The target is the UPF0235 protein B7Y25_06790 from Pseudomonadota: MTASFSSLFKKTTKGVTLRLKVSPRSRVSKITAIQDDEAPSTLDLFQEKILKVSLKEPPEKGRANAALLKLLSRTWKIPKTDLHLLTGETSSLKVLLIKGDPEDLQKTLEKWLAETSL

The starting binder is a nanobody, numbered sequentially rather than by an antibody scheme: QVQLQESGGGLVQAGGSLRLSCAASGSGDRIDTSGWYRQAPGKQRELVAVIDQDGTKYADSVKGRFTISRDNAKNTVYLQMDSLRPEDTAVYYCNARLEYSPFERYWGQGTQVTVSS

Predicted starting complex, target first:
């Protein structure tokens, strides 16, 4: 039922990263799915997942990005100042860094994965 | 710009050993996941070994003979190849993903390994 932590999240020296696919101008703002990467490679042995998020806000002037960080901050109870878009500021495919102690973040995110119905 | 530089290939007699290296340069980003692949003439490229945060995996044909490892300080991945056989003859390629660029997959140029009987 649930994705494993390591299939969606990666621990790094600065915290935890994950990949996002964002749909702006949607009817609701929420995390919609945890899905397999849409660009499969027959040479990869590792299963990887992407977090899909819909947002009501439009993409212009950074509004969708701001709404994304606010939503994820509320979802994980992690200060918004610890959430950083590393890539994809103008793309639907984004990399998010969650700054903090990787082991503490893993515990928080594993609890979220266990409780979520995605 | 990120580059992967392979080295360590060459000619070796059956039963011998080689150590391949794959060093990432061109950014401060550390290797997250890496693997070695090989392609013999007239054959498809095949996976040999992979390493990530959770461990290692090997193709059945190389288990017990090859060991993948990494040195994070040098941002380098190694393939130790022992008990080499003529059927290990191929061009060996490294592939890597970096910690903070998970949508990018980088490939090296390849290094030839030739095992004589």
């Amino acid at each position: 039922m649930t994705a494993s932590f390591s299939s969606l999240f990666k621990k790094t020296t600065k915290g935890v990263t994950l990949r996002l696919k964002v749909s702006p101008r949607s009817r609701v703002s929420k995390i919609t799915a945890i899905q397999d990467d849409e660009a499969p490679s027959t040479l990869d042995l590792f299963q990887e997942k992407i977090l899909k998020v819909s947002l009501k806000e439009p993409p212009e002037k950074g509004r969708a990005n701001a709404a994304l960080l606010k939503l994820l901050s509320r979802t994980w109870k992690i200060p918004k100042t610890d959430l950083h878009l590393l890539t994809g500021e103008t793309s639907s495919l984004k990399v998010l860094l969650i700054k903090g102690d990787p082991e503490d973040l893993q515990k928080t995110l594993e609890k979220w994965l266990a409780e979520t119905s995605l | 710009q990120v580059q992967l530089q392979e080295s360590g290939g060459g000619l070796v007699q059956a039963g011998g050993s080689l150590r391949l290296s794959c060093a990432a340069s061109g950014s401060g980003d550390r290797i997250d996941t890496s693997g070695w692949y090989r392609q013999a003439p007239g054959k498809q490229r095949e996976l040999v070994a992979v390493i990530d945060q959770d461990g290692t995996k090997y193709a059945d044909s190389v288990k017990g003979r090859f060991t993948i490892s990494r040195d994070n300080a040098k941002n380098t991945v190694y393939l130790q190849m022992d008990s080499l056989r003529p059927e290990d003859t191929a061009v060996y390629y490294c592939n890597a993903r970096l910690e903070y660029s998970p949508f990018e997959r980088y490939w090296g140029q390849g290094t030839q390994v030739t095992v004589s009987s």

The site spans the target's Lys10–Lys14 loop, a second loop from Ser41 to Glu48, and strands bearing Arg19, Ile50 and Val95. All structures and outcomes here are computed, and none has been measured.

The first candidate is Thr33Leu, in the binder's CDR1, where threonine rests against target Phe46. Predicted binding grows greatly, and this becomes the baseline. Leucine reaches both Leu43 and Phe46, probably covering more nonpolar surface. Elsewhere, binder Asp52 gains a salt bridge to target Lys10, and binder Tyr37 a hydrogen bond to the target's Thr42 backbone.

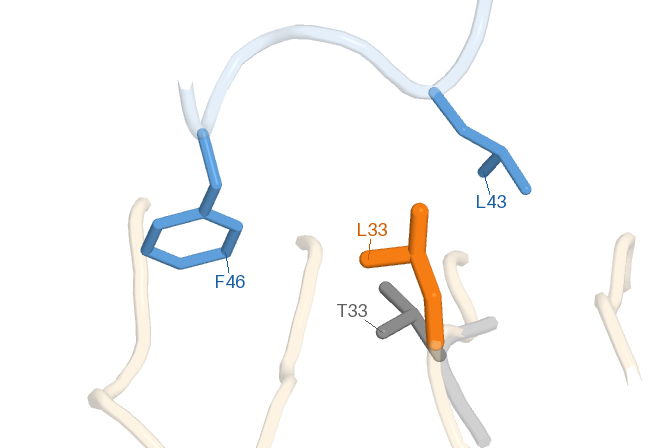
Thr33Leu beside Leu43 and Phe46, with the old side chain gray, the new one orange and target residues blue. Here and below, any dashes link polar atoms that lie close in one sampled model; the description keeps to bonds found in a majority of the models.

Arg30Leu replaces a CDR1 residue that only grazes target Thr13. Modelled association is disfavored relative to the baseline. Leucine is equally peripheral, and binder Asn95 loses target Leu43, but the contacts offer no clear explanation.

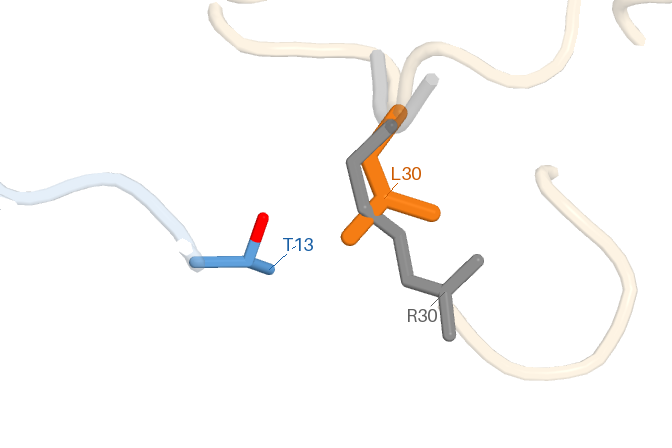
Arg30Leu near target Thr13.

Val50Leu lengthens a CDR2 side chain lying against target Leu45 and Phe46. The replacement is a predicted setback. Leucine keeps only Phe46, the binder shifts, and its Leu33 and Tyr37 lose contacts with the same loop. The space seems better fitted to valine.

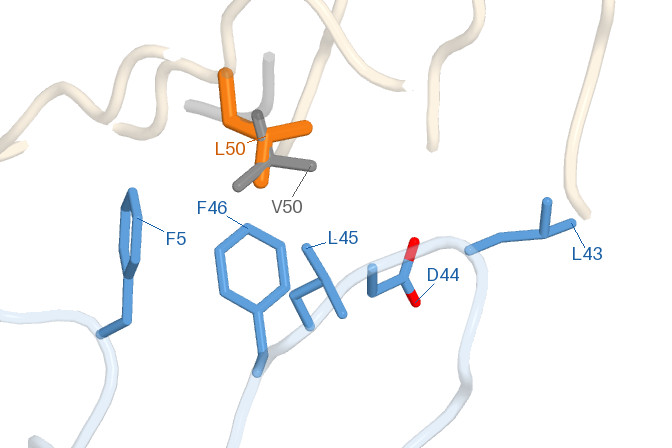
Val50Leu with target Leu43, Leu45 and Phe46.

The next candidate combines Asp52Asn and Tyr100Phe. Asp52 pairs with target Lys10 and touches Phe46, while Tyr100, in CDR3, lies along the target's Thr12–Lys14 stretch and hydrogen-bonds to it. The computed outcome is a loss of engagement. The salt bridge and those hydrogen bonds disappear, although both residues still pack against the target. Either polar loss could be responsible.

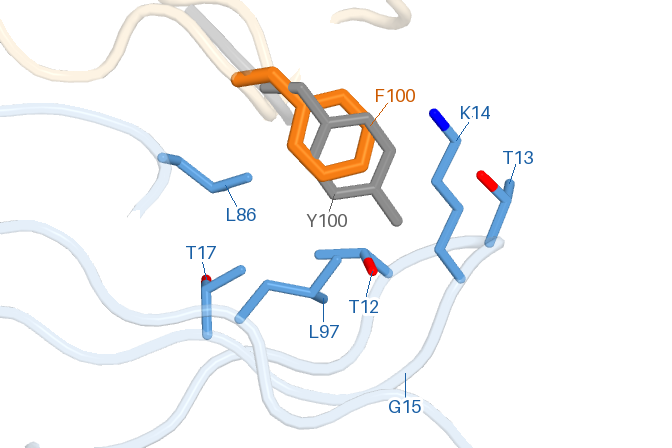
Tyr100Phe with target Thr12, Thr13 and Lys14.

Arg30Leu and Tyr100Phe together replace the marginal contact with target Thr13 and the hydrogen-bonding tyrosine. They produce much weaker predicted binding. Leu30 now meets Thr13, but Phe100 retains only packing against Thr12 and Lys14. The drop exceeds that of Arg30Leu alone, suggesting that the tyrosine hydroxyl matters.

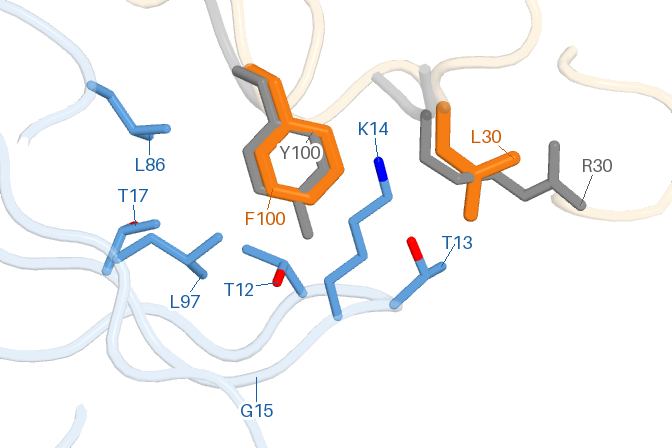
Tyr100Phe and Arg30Leu, with target Thr12, Thr13 and Lys14.

Asp52Asn is next paired with Pro102Leu, removing the charge that faces target Lys10 and a CDR3 proline that touches target Thr87 and Val95. Predicted binding strengthens, and both replacements enter the baseline. Asn52 keeps Phe46, Leu102 lies against target Leu18, Arg19 and Val95, and binder Phe103 adds target Ile50 and Lys94. Better packing on the strands may outweigh the lost salt bridge, though neither replacement is isolated.

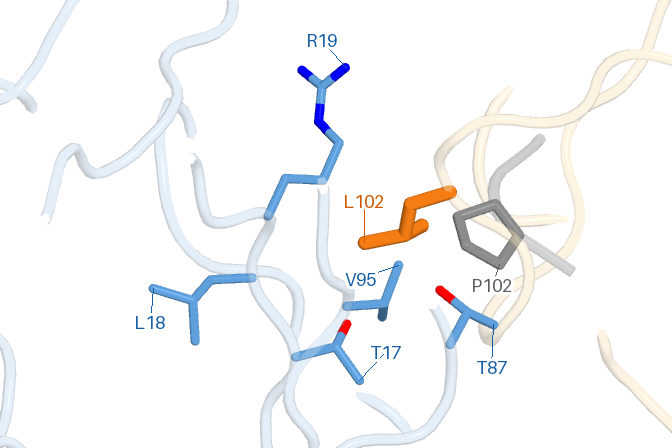
Pro102Leu with target Leu18, Arg19, Thr87 and Val95.

Leu33Asp puts a charge where leucine contacts target Leu43 and Phe46. Modelled association is favored over the baseline, and the aspartate is carried forward. It keeps Leu43 and forms a salt bridge with target Lys10, as does binder Asp32, while binder Tyr37 trades target Thr42 for a hydrogen bond to Asp44. Pairing with the lysine, left free by Asp52Asn, apparently outweighs losing Phe46 and approaching the target's negative Glu48.

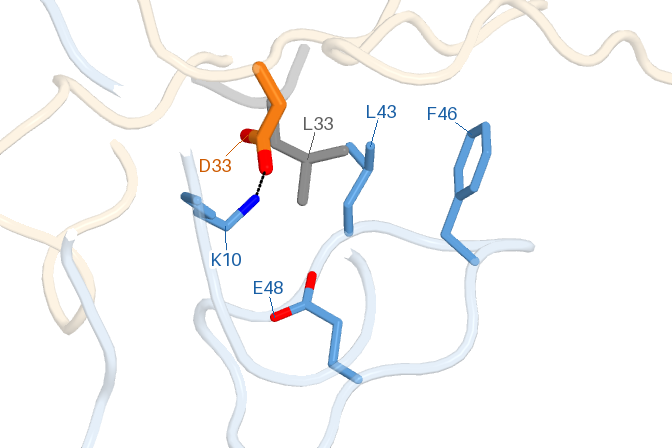
Leu33Asp among target Lys10, Leu43, Phe46 and Glu48.

Asp33Phe with Tyr58Trp replaces that aspartate and a CDR2 tyrosine that merely brushes target Leu45. The pair is a major predicted setback. Phe33 keeps Leu43 and Trp58 remains marginal, but both CDR1 salt bridges to Lys10 vanish. Their loss is a plausible cause, although the tryptophan may contribute.

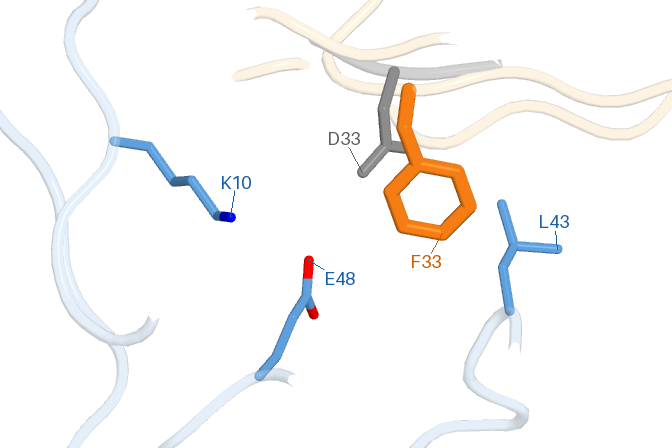
Asp33Phe with target Lys10, Leu43 and Glu48.

Arg97His and Tyr100Lys both alter CDR3. Binder Arg97 pairs with target Glu48 and hydrogen-bonds to the Ser41 backbone, while Tyr100 holds the Thr12–Lys14 stretch. The computed outcome is a severe loss, and the complex cannot be modelled reliably. Histidine is shorter and mostly neutral, and lysine lacks a ring, so either could remove an anchor.

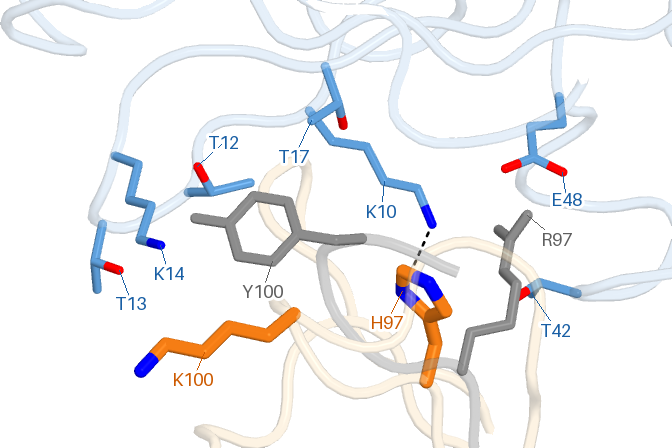
Tyr100Lys and Arg97His, with target Thr12, Lys14 and Glu48.

Asp32Glu with Leu102Ile changes a partner of target Lys10 and the leucine that now touches Lys10, Arg19 and Val95. They produce weaker predicted binding. Neither Glu32 nor Asp33 forms a salt bridge with Lys10, and Ile102 loses contact with it too. The longer acid may disturb the pairing, but the effects are not separated.

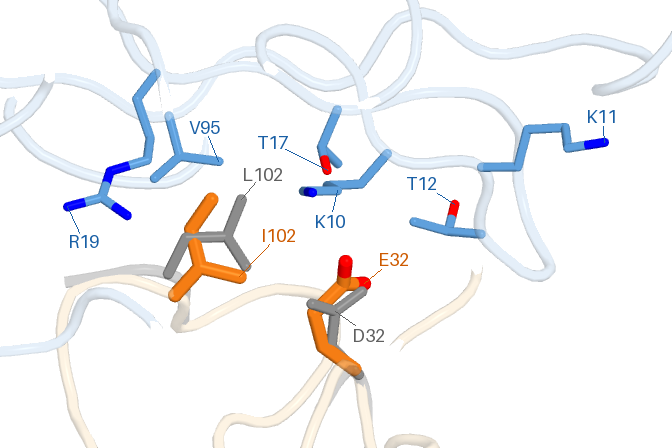
Leu102Ile and Asp32Glu, with target Lys10, Arg19 and Val95.

Asn52Ile and Thr56Phe make CDR2 more hydrophobic. Asn52 touches target Leu43 and Phe46, while Thr56 sits at the fringe of Phe46. Predicted binding strength shrinks. Ile52 keeps only Phe46, Phe56 stays peripheral, and binder Asp54 loses its hydrogen bond to target Ser6. The added nonpolar surface seems to find nothing new to cover.

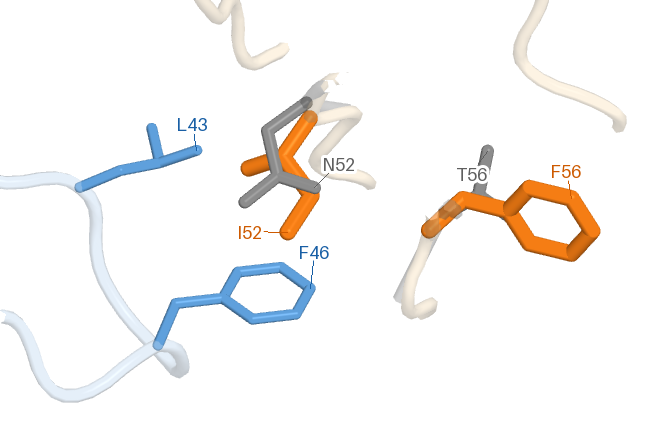
Asn52Ile and Thr56Phe near target Leu43 and Phe46.

Gln53Trp with Gly55Ile enlarges two CDR2 residues. The glutamine contacts target Lys11 and hydrogen-bonds to its backbone, and the glycine scarcely reaches Phe46. Modelled association is strongly disfavored, with no trustworthy arrangement of the two proteins. A lost hydrogen bond or strain at the glycine position could be responsible, but this is conjecture.

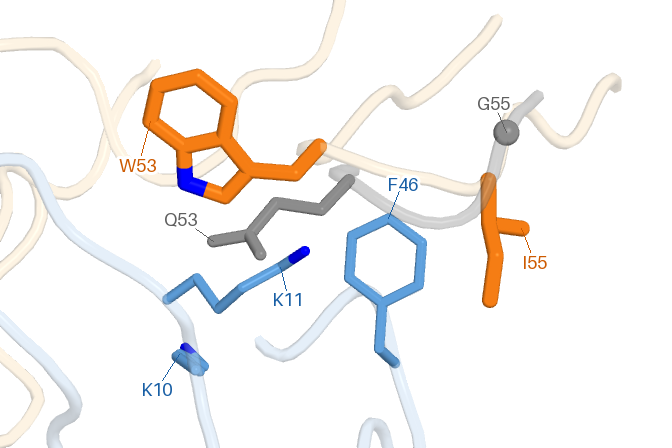
Gln53Trp and Gly55Ile, with target Lys10, Lys11 and Phe46.

Asp33Tyr and Asp54Gly remove two binder acids, one engaging target Lys10 and Leu43, the other Ser6. This is a large predicted setback. Tyr33 touches only Phe46, Gly54 has no lasting partner, and binder Val50 and Asn52 lose Leu43. As with phenylalanine, a ring at 33 probably cannot substitute for the salt bridge, though the lost Ser6 bond may also count.

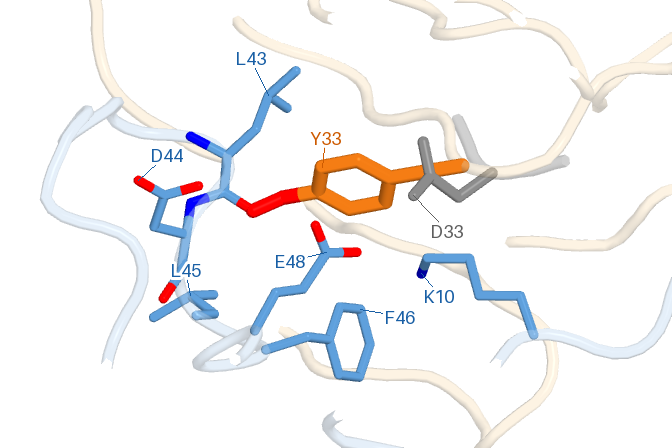
Asp33Tyr with target Lys10, Leu43 and Phe46.

Asn52Phe, alone, places a ring where asparagine meets target Leu43 and Phe46. The computed outcome is a loss of engagement. Phe52 touches only Phe46, which binder Val50 and Lys57 no longer reach. The ring may crowd out its neighbors.

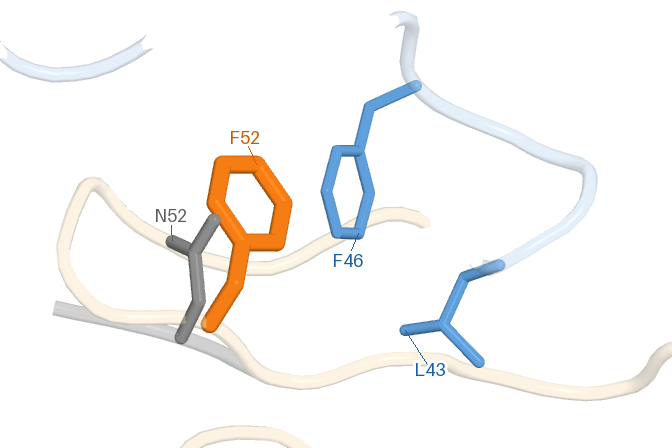
Asn52Phe beside target Leu43 and Phe46.

Leu102Ile, alone, moves the branch point of the side chain contacting target Lys10, Arg19 and Val95. It produces weaker predicted binding. Those contacts and a backbone hydrogen bond to target Ser41 all persist, so they do not explain the decline. This replacement could account for the earlier loss without any harm from Asp32Glu.

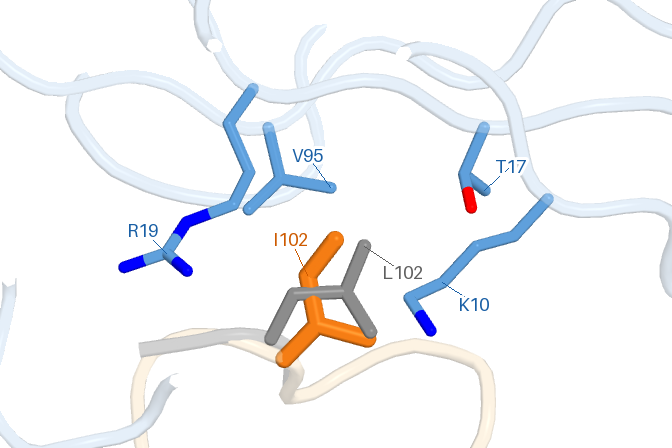
Leu102Ile with target Lys10, Arg19 and Val95.

Phe103Tyr adds a hydroxyl to the CDR3 ring nestled among target Arg19, Ile50, Leu93, Lys94 and Val95. Predicted binding weakens. Of these, tyrosine keeps only Arg19, turning instead to target Ala39 and hydrogen-bonding to target Asp37. The new bond apparently does not repay leaving the largely nonpolar patch.

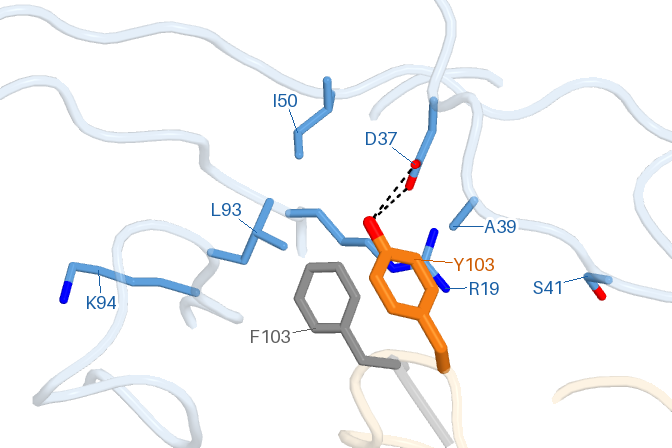
Phe103Tyr with target Arg19, Asp37, Ala39 and Ile50.

The best design carries Thr33Asp (by way of leucine), Asp52Asn and Pro102Leu. It is predicted to bind far better than the start, with a confidently modelled interface: QVQLQESGGGLVQAGGSLRLSCAASGSGDRIDDSGWYRQAPGKQRELVAVINQDGTKYADSVKGRFTISRDNAKNTVYLQMDSLRPEDTAVYYCNARLEYSLFERYWGQGTQVTVSS

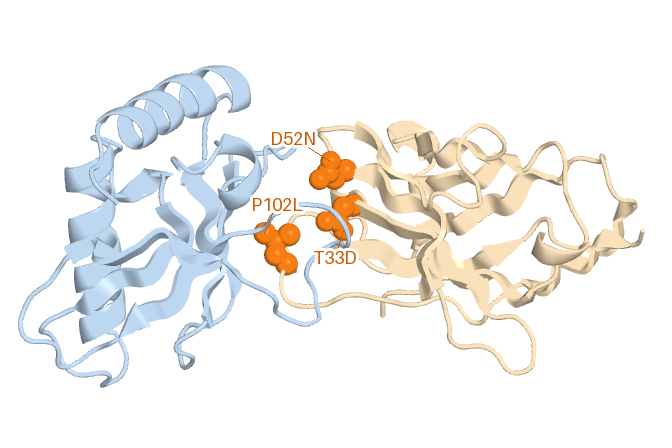
The final complex, with the target pale blue, the binder pale orange and side chains that differ from the start as orange spheres.

The predictions favor a binder that offers acid to target Lys10, here through Asp32 and Asp33, and compact side chains to the Leu43–Phe46 loop, here Val50 and Asn52. On the target's strands they favor leucine at binder position 102 and phenylalanine at 103. Binder Tyr100 appears to need its hydroxyl for the Thr12–Lys14 loop. Binder Arg97, Gln53 and Asp54, which engage target Glu48, Lys11 and Ser6, seem worth keeping, though each is replaced only alongside another residue.

The predictions disfavor extra bulk at binder positions 50 and 52, isoleucine at 102, a hydroxyl on the ring at 103 and, less certainly, aromatic rings at 33. Nonpolar replacements at the margins, positions 30, 55, 56 and 58, appear only in candidates predicted to bind worse.